The surface this antibody Fv covers on a Pirellulaceae plasmid stabilization system protein has two parts: an N-terminal strand with backbone available for hydrogen bonding, and neighbouring helices that mix hydrophobic and charged side chains.

Target sequence: MSRYLLSHSANANLDEIAGDASNAVAILEALHNTFQVLANHPGVGTLREDLLPGIRVFSPPRPANNYVIFFYPISGGIEVAAVIHGSRDWISMFTDGFRPKKS

Starting design: VH: QVQLQESGPGLVKPSETLSLTCTVSGGSILRMIYYWGWIRQPPGKGLEWIGSIDFIQKTNYNPSLKSRVTISVDTSKNQFSLKMNSMTAADTAVYYCARLKDPYMEIRPNGQNLVIDYWGQGTLVTVSS VL: QSALTQPPSVSGAPGQRVAISCTGSSANIGADNDVHWYQQLPRTAPKLLIYGNSERPSGVPDRFSGSQSGTSASLVITGLQPEDEADYFCQSWDDSLNAYVFGTGTKVTVL

Numbering runs sequentially along each chain, and residues marked heavy belong to the binder. Every structure and effect described here comes from computational prediction, not measurement.

At the start, heavy CDR-H1 and CDR-H2 lie against the helices, while CDR-H3 follows the strand. The light chain makes no steady contact.

The first mutant is heavy Pro109→Gly, at a CDR-H3 proline that rests against target Met1. This variant shows much poorer predicted binding. It has no reliable pose, so its contacts cannot be read. Proline restricts the backbone and glycine frees it, so the loop may lose a useful shape.

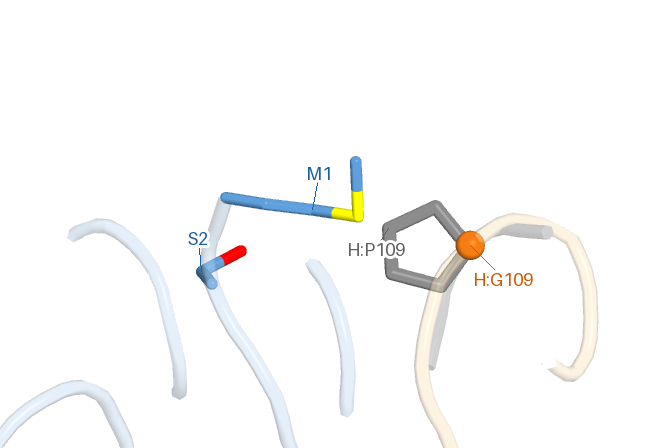
Heavy Pro109→Gly, with the old side chain in gray, the new residue in orange, and target Met1 and Ser2 in blue. Here and below, any dashes link polar atoms that lie close in one sampled model; the text goes by what most predictions agree on, which may be fewer bonds.

Heavy Pro109→Arg puts a long, positive side chain at the same spot beside target Met1. For this binder, the substitution is predicted to hinder binding severely. Again the pose is uncertain. With both a tiny and a long replacement failing, the proline ring itself seems to matter.

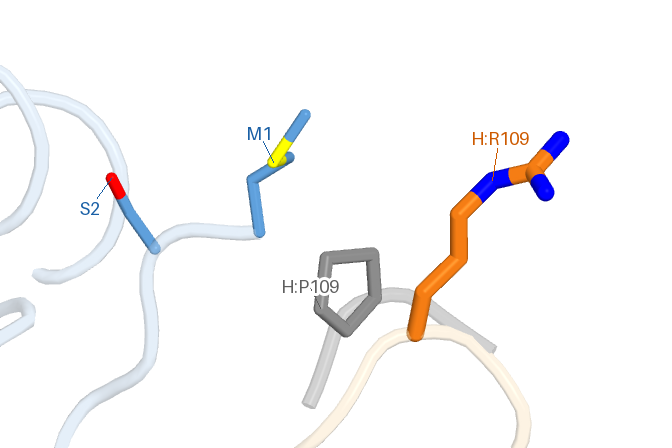
Heavy Pro109→Arg beside target Met1 and Ser2.

Heavy Arg108→Gln removes a CDR-H3 positive charge that sits close to another, target Arg3. In the prediction, it falls far below the running best. No trustworthy pose is available to explain why. Relieving repulsion sounds helpful, but the arginine may contribute packing or loop structure that outweighs it.

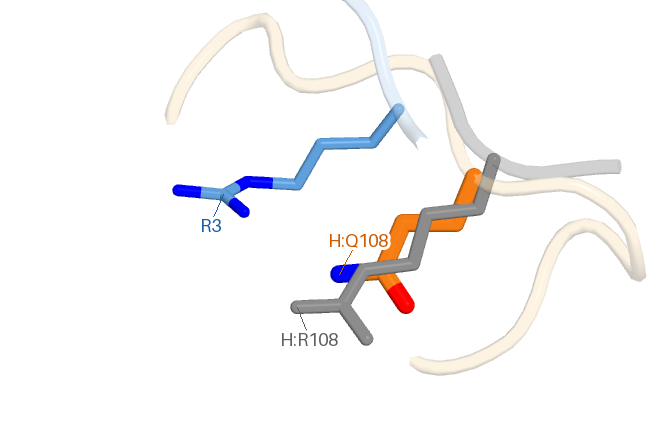
Heavy Arg108→Gln near target Arg3.

Heavy Ile56→Asn makes a CDR-H2 residue polar where it leans on target Glu29. The variant's predicted affinity drops sharply. Its placement is unresolved, but a plausible cause is lost packing: glutamate has a hydrocarbon stem that isoleucine can cover better than asparagine.

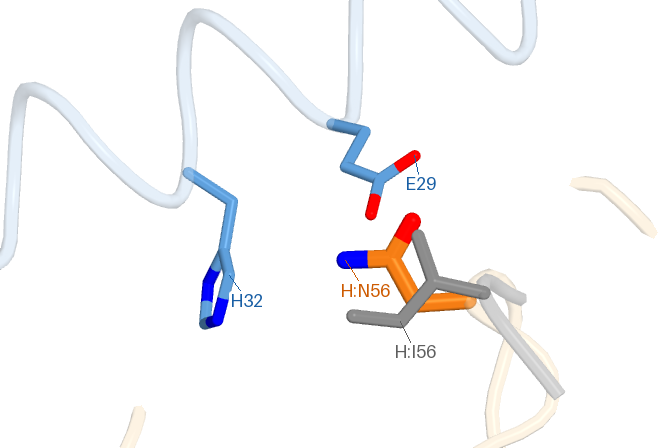
Heavy Ile56→Asn, laid onto the earlier design's pose, with target Glu29 and His32.

Heavy Ile33→His swaps a branched CDR-H1 side chain touching target Asn11 for a polar ring. The model says this greatly weakens the interface. It finds no dependable arrangement, so we can only suspect that histidine fits the space poorly.

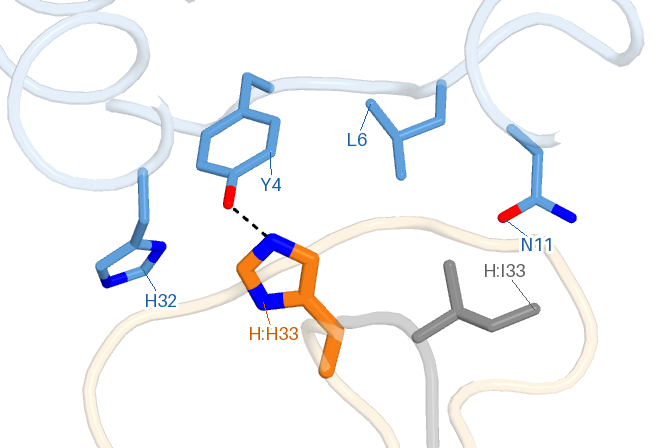
Heavy Ile33→His with target Tyr4, Leu6, Asn11 and His32.

Heavy Met32→Trp enlarges the CDR-H1 residue nestled among target Tyr4, Leu14, Leu28, His32 and Phe35. The mutant shows far poorer computed binding. No convincing complex emerges. Flexible methionine can mould itself to this largely hydrophobic pocket, whereas a rigid indole is probably too bulky.

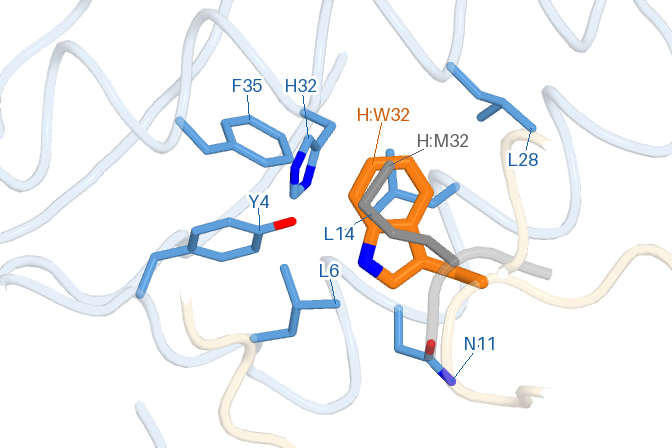
Heavy Met32→Trp among target residues including Tyr4, Leu14, Leu28, His32 and Phe35.

Heavy Tyr34→Asp replaces a CDR-H1 aromatic that has no consistent target contact with a small acid. For this binder, it is predicted to help binding, and it is carried forward. The aspartate makes no steady contact either. Next door, heavy Ile33 shifts from target Asn11 to Leu6, and heavy Arg31 loses its packing against target Asp15. The benefit is likely indirect, through how the loop sits.

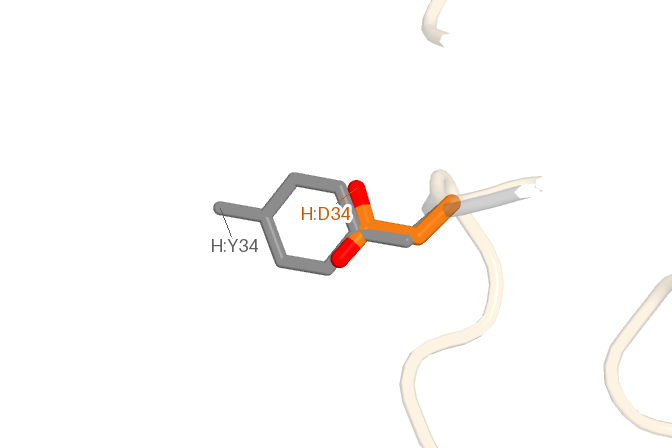
Heavy Tyr34→Asp, with no target residue close enough to draw.

Heavy Met105→Leu alters a CDR-H3 residue that shares a backbone hydrogen bond with target Leu6 and touches target Leu6, Ser7 and His8. The mutant roughly matches the running best in predicted binding and is not kept. Leucine preserves the hydrogen bond but gives up target Ser7, while heavy Ile33 leaves target Leu6. The two similarly sized hydrophobic residues appear interchangeable in this setting.

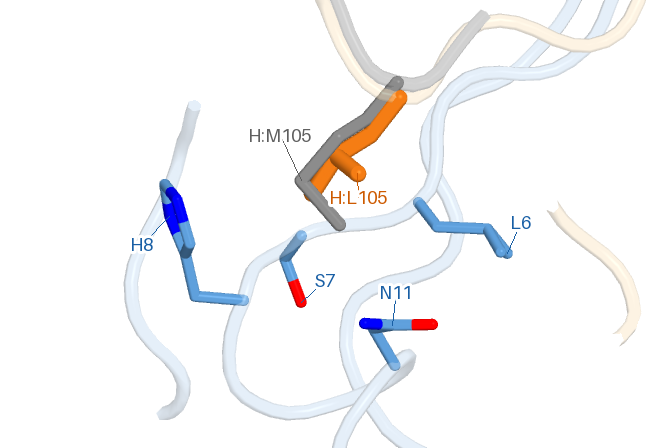
Heavy Met105→Leu alongside target Leu6, Ser7, His8 and Asn11.

Heavy Lys101→Thr shortens and neutralizes a CDR-H3 residue with no lasting hold on the target. Predicted affinity increases, making this mutant the running best. Threonine also lacks a steady partner, but heavy Met32 gains target Leu31 and heavy Ile107 gains target Leu6. Meanwhile heavy Leu30, Ile33 and Phe55 lose target Leu28, Leu6 and His32, respectively. The loops may be settling more snugly into the pocket and along the strand.

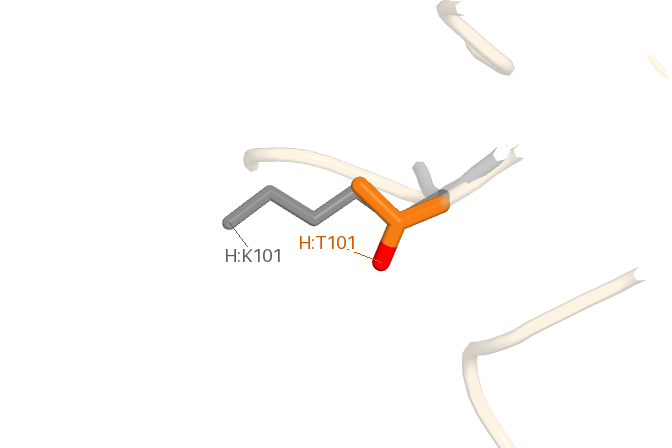
Heavy Lys101→Thr, with no target residue near enough to show.

Heavy Pro109→Phe offers target Met1 an aromatic ring in place of proline. The model says the interface weakens greatly. Phenylalanine still touches target Met1, but heavy Arg108 parts from target Arg3 and heavy Met32 loses target Leu31, although heavy Leu30 and Ile33 regain their earlier contacts. Together with the glycine and arginine mutants, this suggests that proline's main contribution is backbone shape.

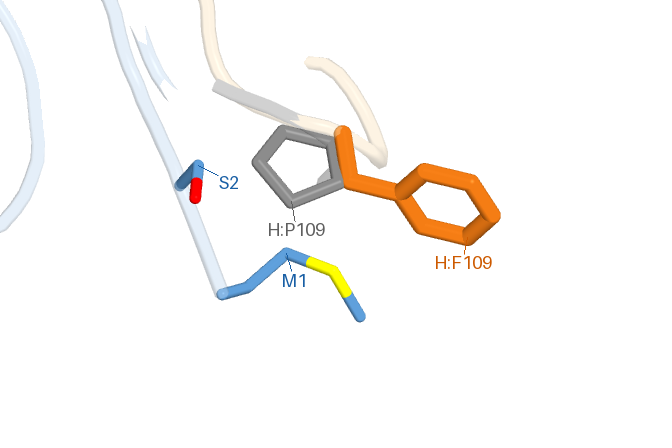
Heavy Pro109→Phe next to target Met1 and Ser2.

Heavy Met105→Leu returns, now in a design carrying heavy Thr101. Here methionine hydrogen-bonds through its backbone to target Leu6 and touches target Leu6, His8, Asn11 and Ser103. This variant shows better predicted binding and becomes the running best. Leucine retains everything except target Ser103, and heavy Phe55 loses target Glu29. These contacts do not explain the gain. Perhaps the less flexible leucine suits the adjusted loop; a substitution's effect can depend on the sequence around it.

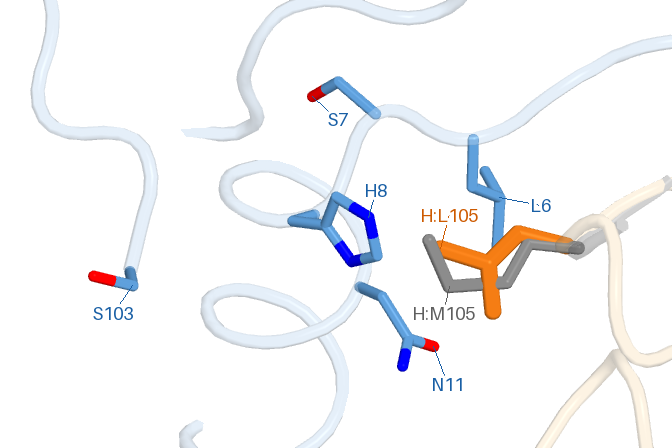
Heavy Met105→Leu with target Leu6, Ser7, His8, Asn11 and Ser103.

Heavy Leu30→Gly removes a CDR-H1 side chain lying against target Val25. For this binder, the change is expected to hinder binding badly. Glycine only grazes target Ala18 and Leu28. Heavy Phe55 regains target His32, but heavy Met32, Thr75 and Ile107 lose target Leu31, Val25 and Leu6, respectively. Leucine probably braces the binder against the helices, so its removal is felt as far away as the strand.

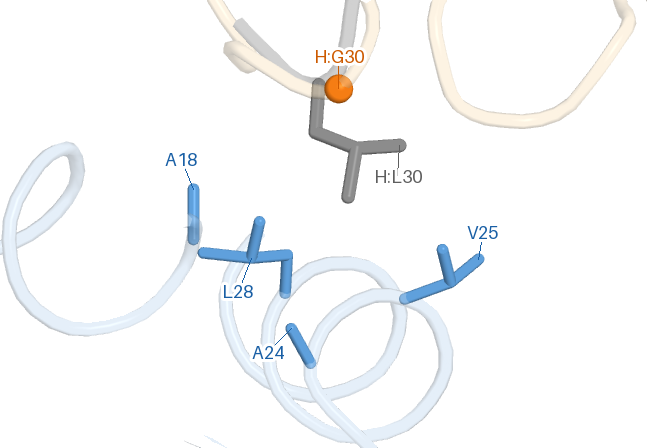
Heavy Leu30→Gly facing target Ala18, Ala24, Val25 and Leu28.

Heavy Phe55→Val shrinks a CDR-H2 residue that covers target Leu28. In modelled binding, it underperforms the running best. Valine just brushes target Val25 and Leu28. Heavy Ile56 picks up target His32, but heavy Leu30 loses target Val25 and heavy Met32 loses target Leu31 and Phe35. Hydrophobicity alone seems insufficient without the ring's reach.

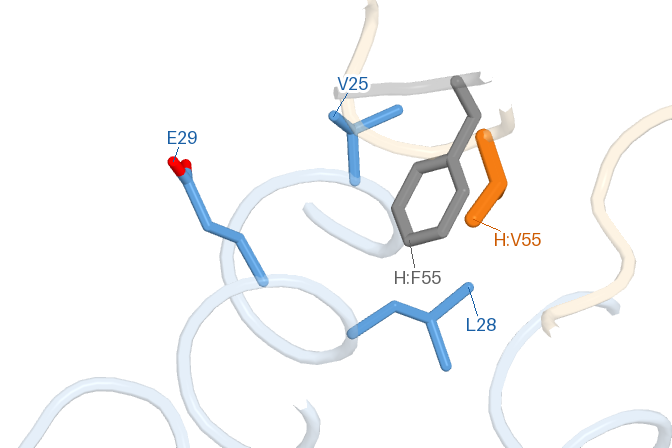
Heavy Phe55→Val near target Val25, Leu28 and Glu29.

Heavy Leu105→Gly strips away the side chain that meets target Leu6, His8 and Asn11. Computed affinity falls steeply. The backbone hydrogen bond to target Leu6 survives, but this residue's packing disappears. Contacts also shift elsewhere, with heavy Met32 trading target Leu31 for Tyr4 and Leu6. Since methionine and leucine both serve here, the position likely needs hydrophobic bulk alongside its hydrogen bond.

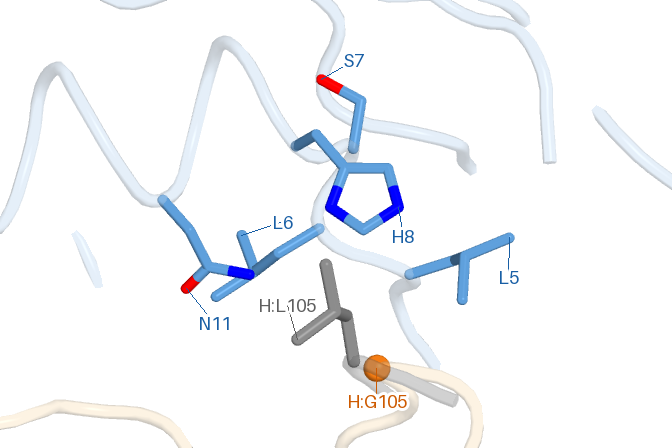
Heavy Leu105→Gly along target Leu5, Leu6, Ser7, His8 and Asn11.

Heavy Ile56→Arg places a positive charge where isoleucine meets the negative target Glu29. The model says this weakens the interface. Arginine lies against target Glu29 and His32 without forming a salt bridge, and heavy Met32 loses target Leu31 and Phe35. As with asparagine, a polar replacement seems to fit less well than a compact hydrophobic residue.

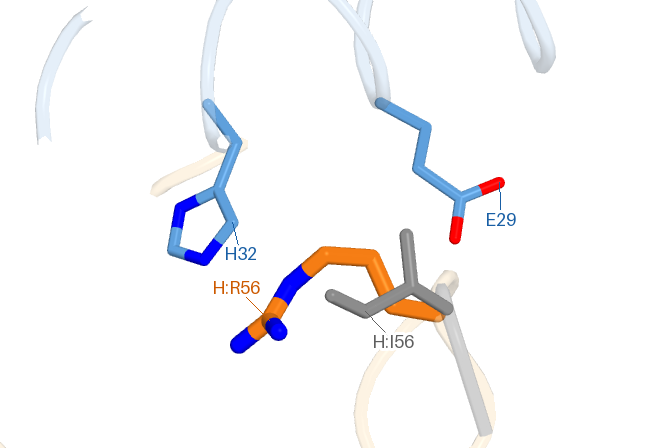
Heavy Ile56→Arg beside target Glu29 and His32.

The best design overall carries heavy Tyr34→Asp, Lys101→Thr and Met105→Leu. Its predicted binding is far better than the starting design's, and its interface is modelled with confidence.

Final design: VH: QVQLQESGPGLVKPSETLSLTCTVSGGSILRMIDYWGWIRQPPGKGLEWIGSIDFIQKTNYNPSLKSRVTISVDTSKNQFSLKMNSMTAADTAVYYCARLTDPYLEIRPNGQNLVIDYWGQGTLVTVSS VL: QSALTQPPSVSGAPGQRVAISCTGSSANIGADNDVHWYQQLPRTAPKLLIYGNSERPSGVPDRFSGSQSGTSASLVITGLQPEDEADYFCQSWDDSLNAYVFGTGTKVTVL

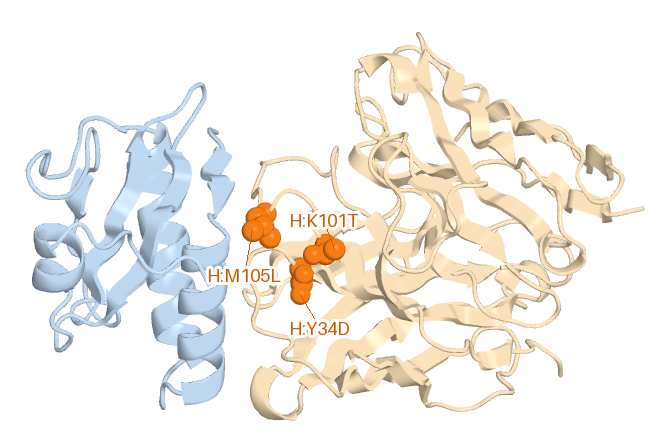
The final complex, with the target in pale blue, the binder in pale orange and the substituted side chains as orange spheres.

On the helices, the predictions favor hydrophobic side chains of well-matched size: flexible heavy Met32 in the pocket of target Leu14, Leu28, Leu31, His32 and Phe35, flanked by aliphatic heavy Leu30, aromatic Phe55 and branched Ile56. Along the strand, they favor heavy Leu105 and Ile107 pairing their backbones with target Leu6 and Tyr4, followed by heavy Arg108 and rigid Pro109. Salt bridges join heavy Arg31 to target Asp15 and heavy Glu106 to target Arg3, though neither these positions nor heavy Ile107 is tested by substitution.

The predictions also favor aspartate at heavy 34 and threonine at heavy 101, which probably act by positioning the loops. They disfavor crowding the pocket, trimming the hydrophobic contacts or making them polar, replacing the proline, and choosing a residue solely from the charge of its nearest target neighbour.